Side-chain swaps in a minibinder against Pseudomonas HslU

The target is HslU, the ATP-binding subunit of the ATP-dependent Hsl protease, and this sequence may cover just one domain of it: MFPLAFSHSHSRSYERLGYRIQQAVASPHVQKRQFVELRPAPDESSADWARILKDLEGTTGIRVERLESGIIRIGWREFSDI

The starting design is an 89-residue minibinder: SEKEKRRFVAYINSEARRKLIILKLKIKVLMERAKEKGEEKEAEKIKKEALKEFKKLKKEIKKLAKAGNLPKEVKEFLDREKKEILEIN

The site spans two helical stretches of the target, around Y14 to A26 and R51 to G58, plus the loops at T59 to I62 and from W76 onward. The binder lays its first helix across them, with R17 and R18 near target W76, I21, I22 and L25 on a mostly hydrophobic patch, and K28, E32 and R33 facing charged residues. Both the complexes and the binding outcomes here come from computation, not measurement. Every swap is in the binder, and each variant is built from and compared with the best design so far, which I call the reference.

For the V29→K + K75→A + I88→L variant, the predicted affinity improves greatly. V29 rests against target Y14 and E15, while the lysine touches only E15, whose negative charge plausibly suits it. Positions 75 and 88 make no lasting contact before or after. The binder also shifts: its N13 moves from target F79 to E78, its S14 hydrogen bonds to the E78 backbone, and its Y11 to target Q31. No single swap can take the credit, and all three enter the reference.

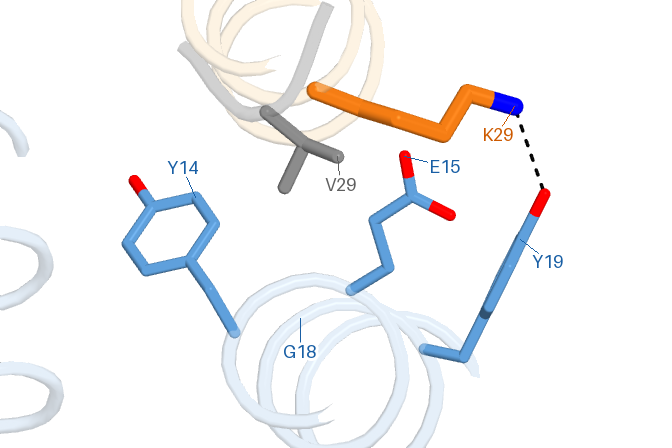
V29→K near target Y14 and E15, with the old side chain gray, the new one orange and target residues blue. These views use one predicted model apiece and draw its polar contacts as dashes; the text counts only contacts that most of the models share.

My guess from the model is that R17→K weakens binding severely. The arginine hydrogen bonds to the backbone of target T60, lies against G61 and forms a salt bridge with E78. With lysine, the binder cannot be placed reliably. The charge is unchanged, so arginine's reach and its flat, hydrogen-bonding tip probably matter.

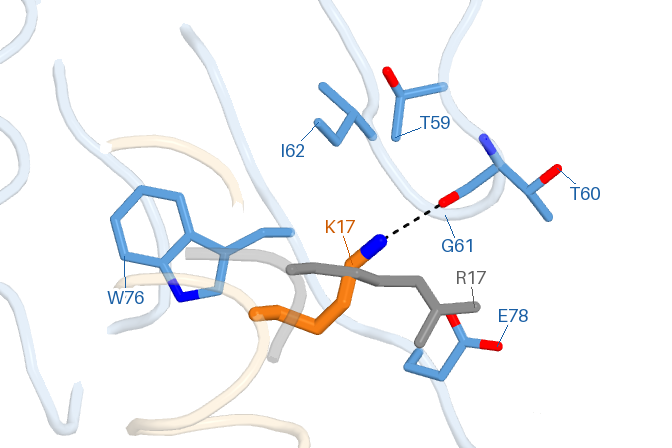
R17→K beside target T60, G61, W76 and E78.

Introduced into the reference, I22→M + K29→M + E36→S produces a large loss in predicted binding. I22 sits on target Q22, V25 and A26, K29 on target E15, and E36 grazes target S11. None of the replacements holds a contact, and the binder moves, losing the hydrogen bonds from its Y11 and S14. Flexible methionine may be a poor substitute for branched isoleucine, though the other swaps could contribute.

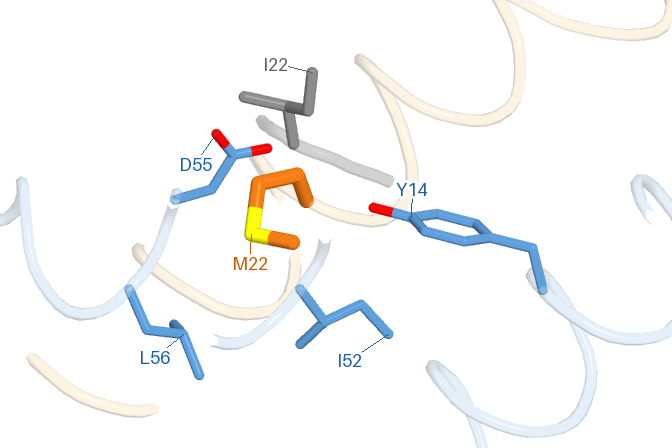
I22→M, with the old binder laid onto the new pose and target Y14, I52, D55 and L56 drawn.

The R18→M + I22→V + E36→L variant is expected to leave this binder far less able to bind the target. No trustworthy complex emerges, so only the old contacts offer clues. R18 hydrogen bonds to the backbone of target V25 and A26, which methionine cannot do, and valine at 22 brings less bulk to those same residues. Either change could hurt.

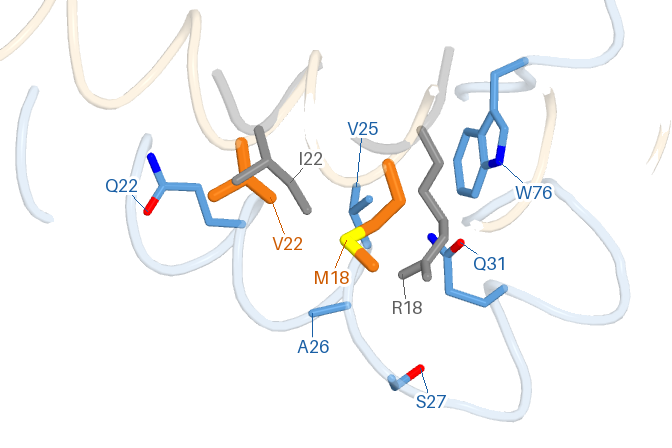
R18→M and I22→V near target Q22, V25, A26 and W76.

For the E36→N variant, the computed affinity improves, and it becomes the reference. The glutamate only brushes target S11 and the asparagine has no steady partner, so local contacts don't explain the gain. Elsewhere, binder R17 settles against target I62 and W76, and binder K24 gains a hydrogen bond to the target D55 backbone, while the bond from binder Y11 to target Q31 goes. The benefit may be indirect.

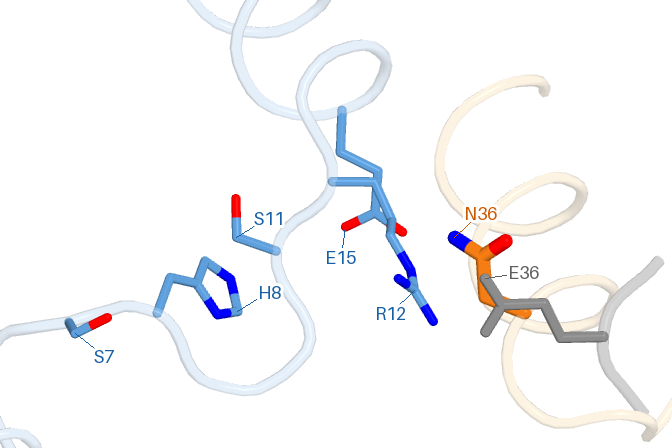
E36→N near target H8, S11 and R12.

I expect I22→A to weaken binding sharply. Isoleucine covers target Q22, V25 and A26, whereas alanine reaches only Q22. Farther along the helix, binder R17 loses target I62 and its salt bridge with E78. As a lone swap, this is good evidence that hydrophobic bulk over V25 and A26 helps seat the helix.

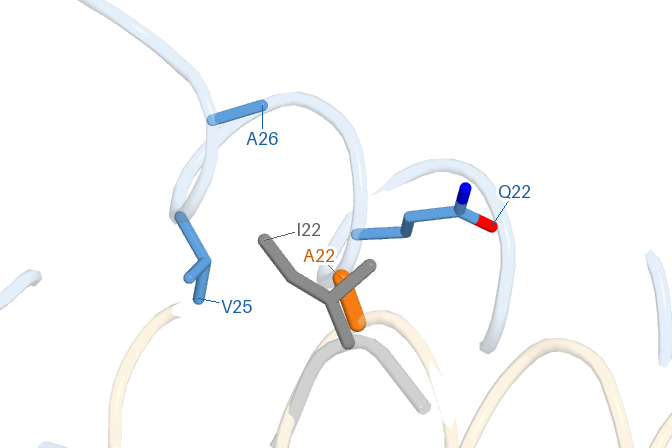
I22→A facing target Q22, V25 and A26.

Placed in the reference, K28→A + K29→V + R33→Q brings a large loss in modelled binding. K28 pairs with target D55, K29 touches target E15, and R33 forms a salt bridge with that same glutamate. The variant has no dependable bound arrangement. Stripping these positive charges from opposite acidic residues is the likely cause, but their shares can't be separated.

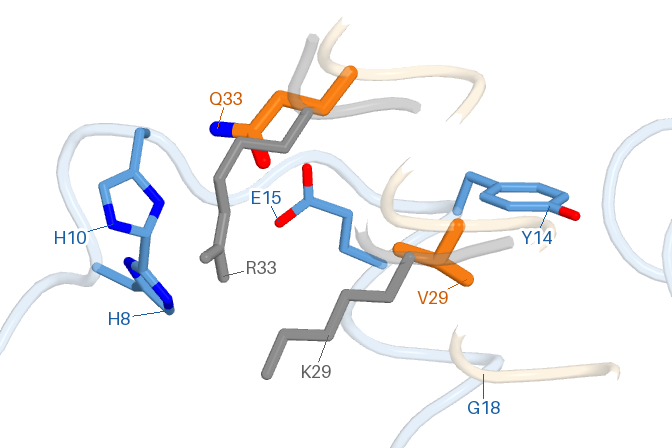
K29→V and R33→Q near target Y14 and E15, with the variant laid onto the reference pose.

The R17→K + R33→E + L88→E variant is predicted to leave the binder less able to bind. Lysine at 17 keeps only target G61, giving up T60, I62, W76 and E78. Binder E33 puts a like charge beside target E15 where there was a salt bridge, and binder E88 sits near the acidic target D55. All three look unfavorable, yet the loss is smaller than for R17→K alone in the earlier reference, which the contacts don't explain.

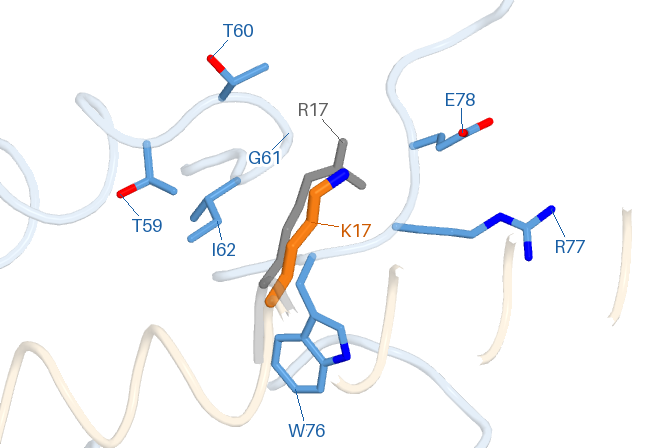
R17→K among target T60, G61, I62, W76 and E78.

For the I21→R variant, the predicted affinity declines steeply. Binder I21 nestles among target V25, L56, I62 and W76, in the hydrophobic middle of the site. With arginine, the model finds no convincing way to dock, presumably because a long, charged side chain is costly to bury among those residues.

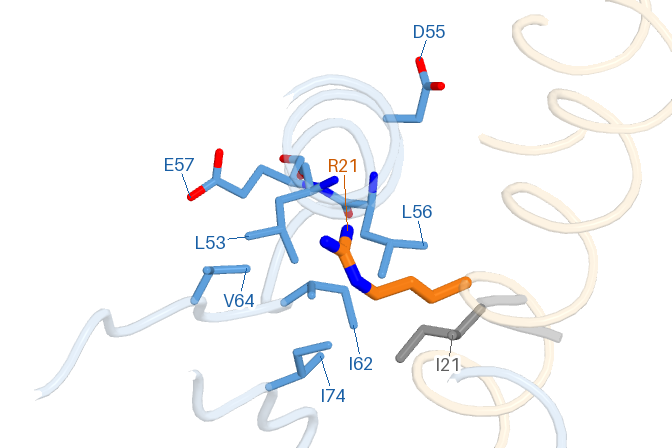
I21→R, with the variant laid onto the reference pose and target L56, I62, V64 and I74 drawn.

My reading of the prediction is that K28→E weakens binding. The lysine's salt bridge with target D55 gives way to two negative charges side by side. The glutamate does pick up a hydrogen bond to target Y14, but binder N13 and S14 lose theirs to target E78. The new bond apparently cannot make up for reversing the charge.

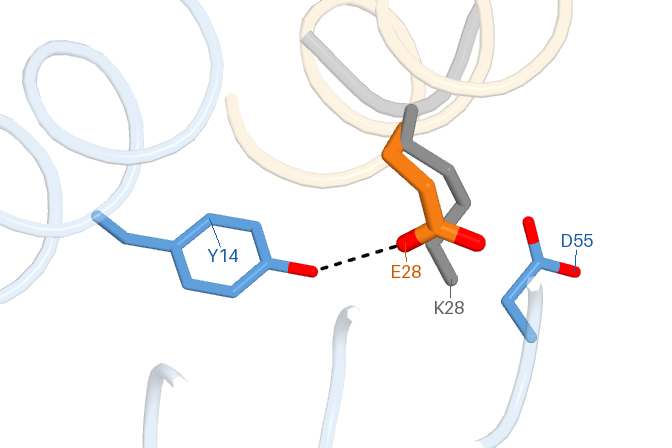
K28→E with target Y14 and D55.

Added to the reference, R17→Q + K24→H + E32→W produces a large drop in computed binding. Glutamine at 17 touches target W76 and bonds to the E78 backbone, but lacks the T60 bond and the salt bridge. Histidine at 24 keeps target L56 and T59 while losing the D55 backbone. Tryptophan at 32 lies on target S11 and Y14, without the glutamate's pairing to R51. The new contacts seem a poor trade for those the charged residues made.

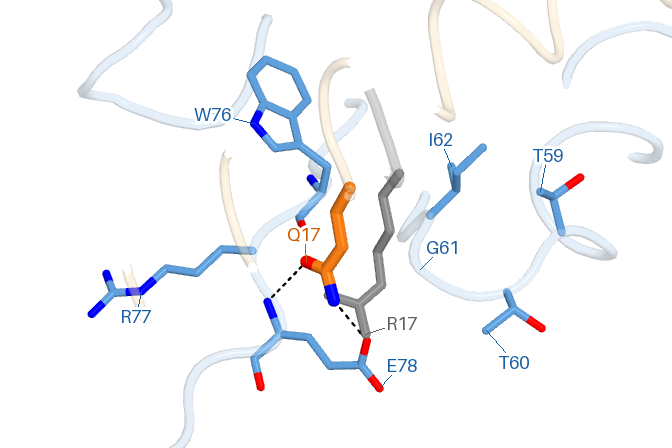
R17→Q beside target T60, W76 and E78.

The L25→F + E32→D + R33→K variant is expected to bind much less well. Phenylalanine keeps the leucine's contacts with target I21, Q22 and L56 and adds G18 and I52. Meanwhile, the shorter side chains at 32 and 33 lose the salt bridges to target R51 and E15, despite keeping their charges. Lost reach may be to blame, or the ring may crowd the interface.

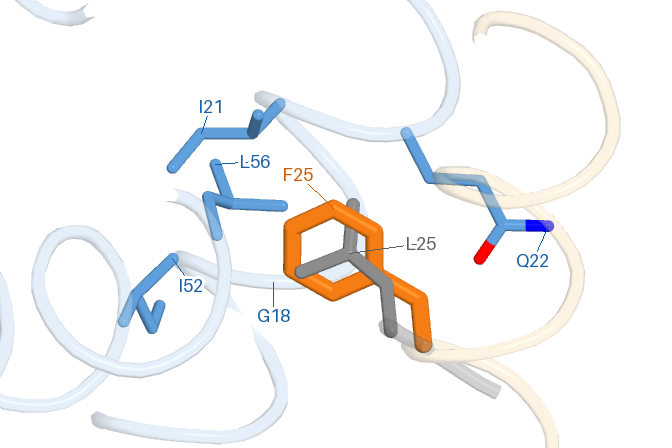
L25→F among target G18, I21, Q22, I52 and L56.

For the R18→K variant, the modelled affinity falls a long way. Lysine still lies against target V25 and W76, but it loses Q31 and the hydrogen bonds to the V25 and A26 backbone. Carbonyls at the end of a helix are often free to accept such bonds, and arginine can serve neighboring ones at once. That is probably what lysine fails to replace.

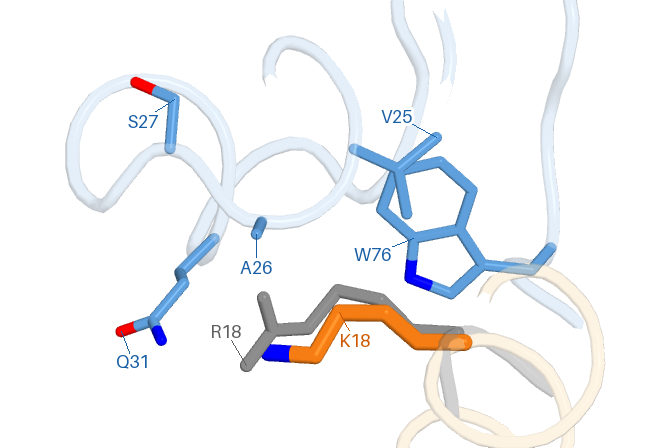
R18→K near target V25, A26, Q31 and W76.

My guess, going by the model, is that A10→H weakens binding. Alanine fits closely against target E78 and S80, while the larger histidine only skims them. Binder R17 also comes off target I62 and W76, and binder E84 off target G58. A small side chain may let this target loop lie closer to the helix.

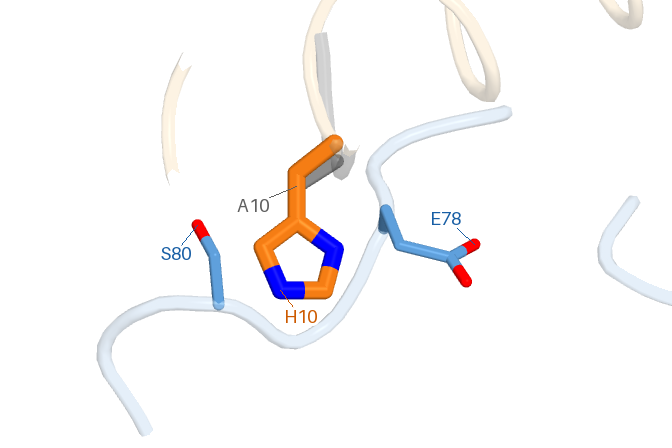
A10→H next to target E78 and S80.

Introduced into the reference, S14→L + R33→E + N36→G causes a large predicted loss in binding. Leucine touches target Q34, W76 and S80 but cannot make the serine's hydrogen bond to the E78 backbone, and binder A10 and N13 lose E78 too. Binder E33 again faces the like charge of target E15. Position 36 has no stable contact either way, though glycine could loosen the helix. Any of these may contribute.

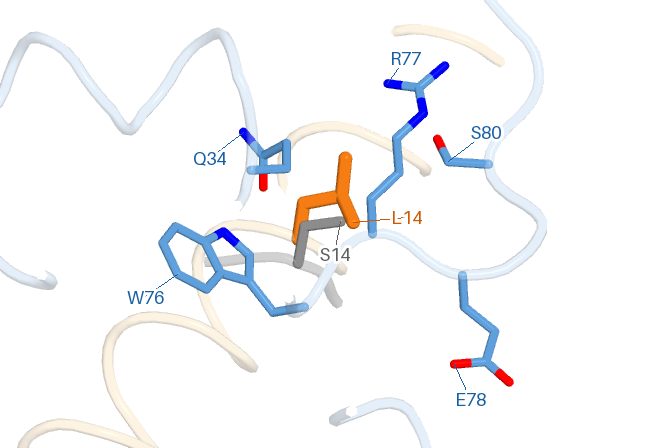
S14→L near target Q34, W76, E78 and S80.

The E15→H + R18→L + K24→Y variant is predicted to leave the binder far less able to bind. All three original residues make hydrogen bonds: binder E15 to target Q31, R18 to the target V25 and A26 backbone, and K24 to target T59 and the D55 backbone. The new complex is too uncertain to read. Losing R18 is a reasonable suspect given R18→K, but it is not isolated here.

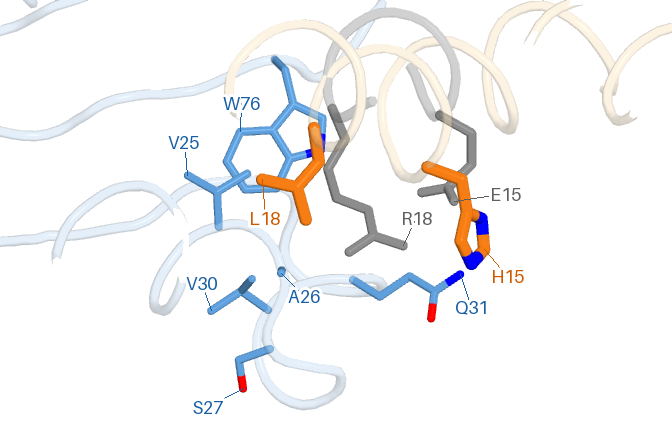
R18→L and E15→H near target V25, A26, Q31 and W76, with the variant laid onto the reference pose.

The best design overall carries V29→K + E36→N + K75→A + I88→L, has a confidently modelled interface, and is predicted to bind far better than the start: SEKEKRRFVAYINSEARRKLIILKLKIKKLMERAKNKGEEKEAEKIKKEALKEFKKLKKEIKKLAKAGNLPKEVAEFLDREKKEILELN

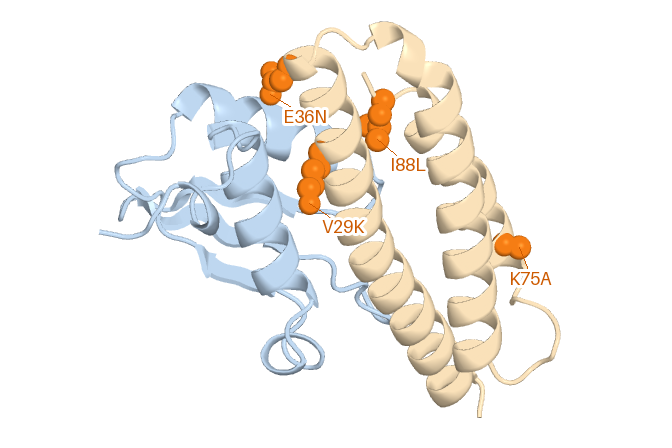
The whole final complex, with the target pale blue, the binder pale orange and side chains that differ from the start as orange spheres.

The predictions favor a binder helix with a hydrophobic center: I21 among target V25, L56, I62 and W76, I22 over target V25 and A26, and L25 against target I21 and L56. Beside it they favor arginine at both 17 and 18, each hydrogen bonding to the target backbone, with lysine a poor substitute at either. Next to the target's E78 loop, they prefer a small residue at binder position 10 and, less certainly, a small polar one at 14.

Farther along, the favored pattern matches the target's charges, with binder K28 opposite D55, binder K29 and R33 opposite E15, and binder E32 opposite R51, although only 28 is tested alone. At 36, neutral asparagine fares better than glutamate. The changes to avoid are putting a charge at 21, shrinking 22, and placing acidic residues beside target D55 or E15. Be wary, too, of trading a hydrogen bond or salt bridge for extra packing, since the variants that do so are predicted to bind worse.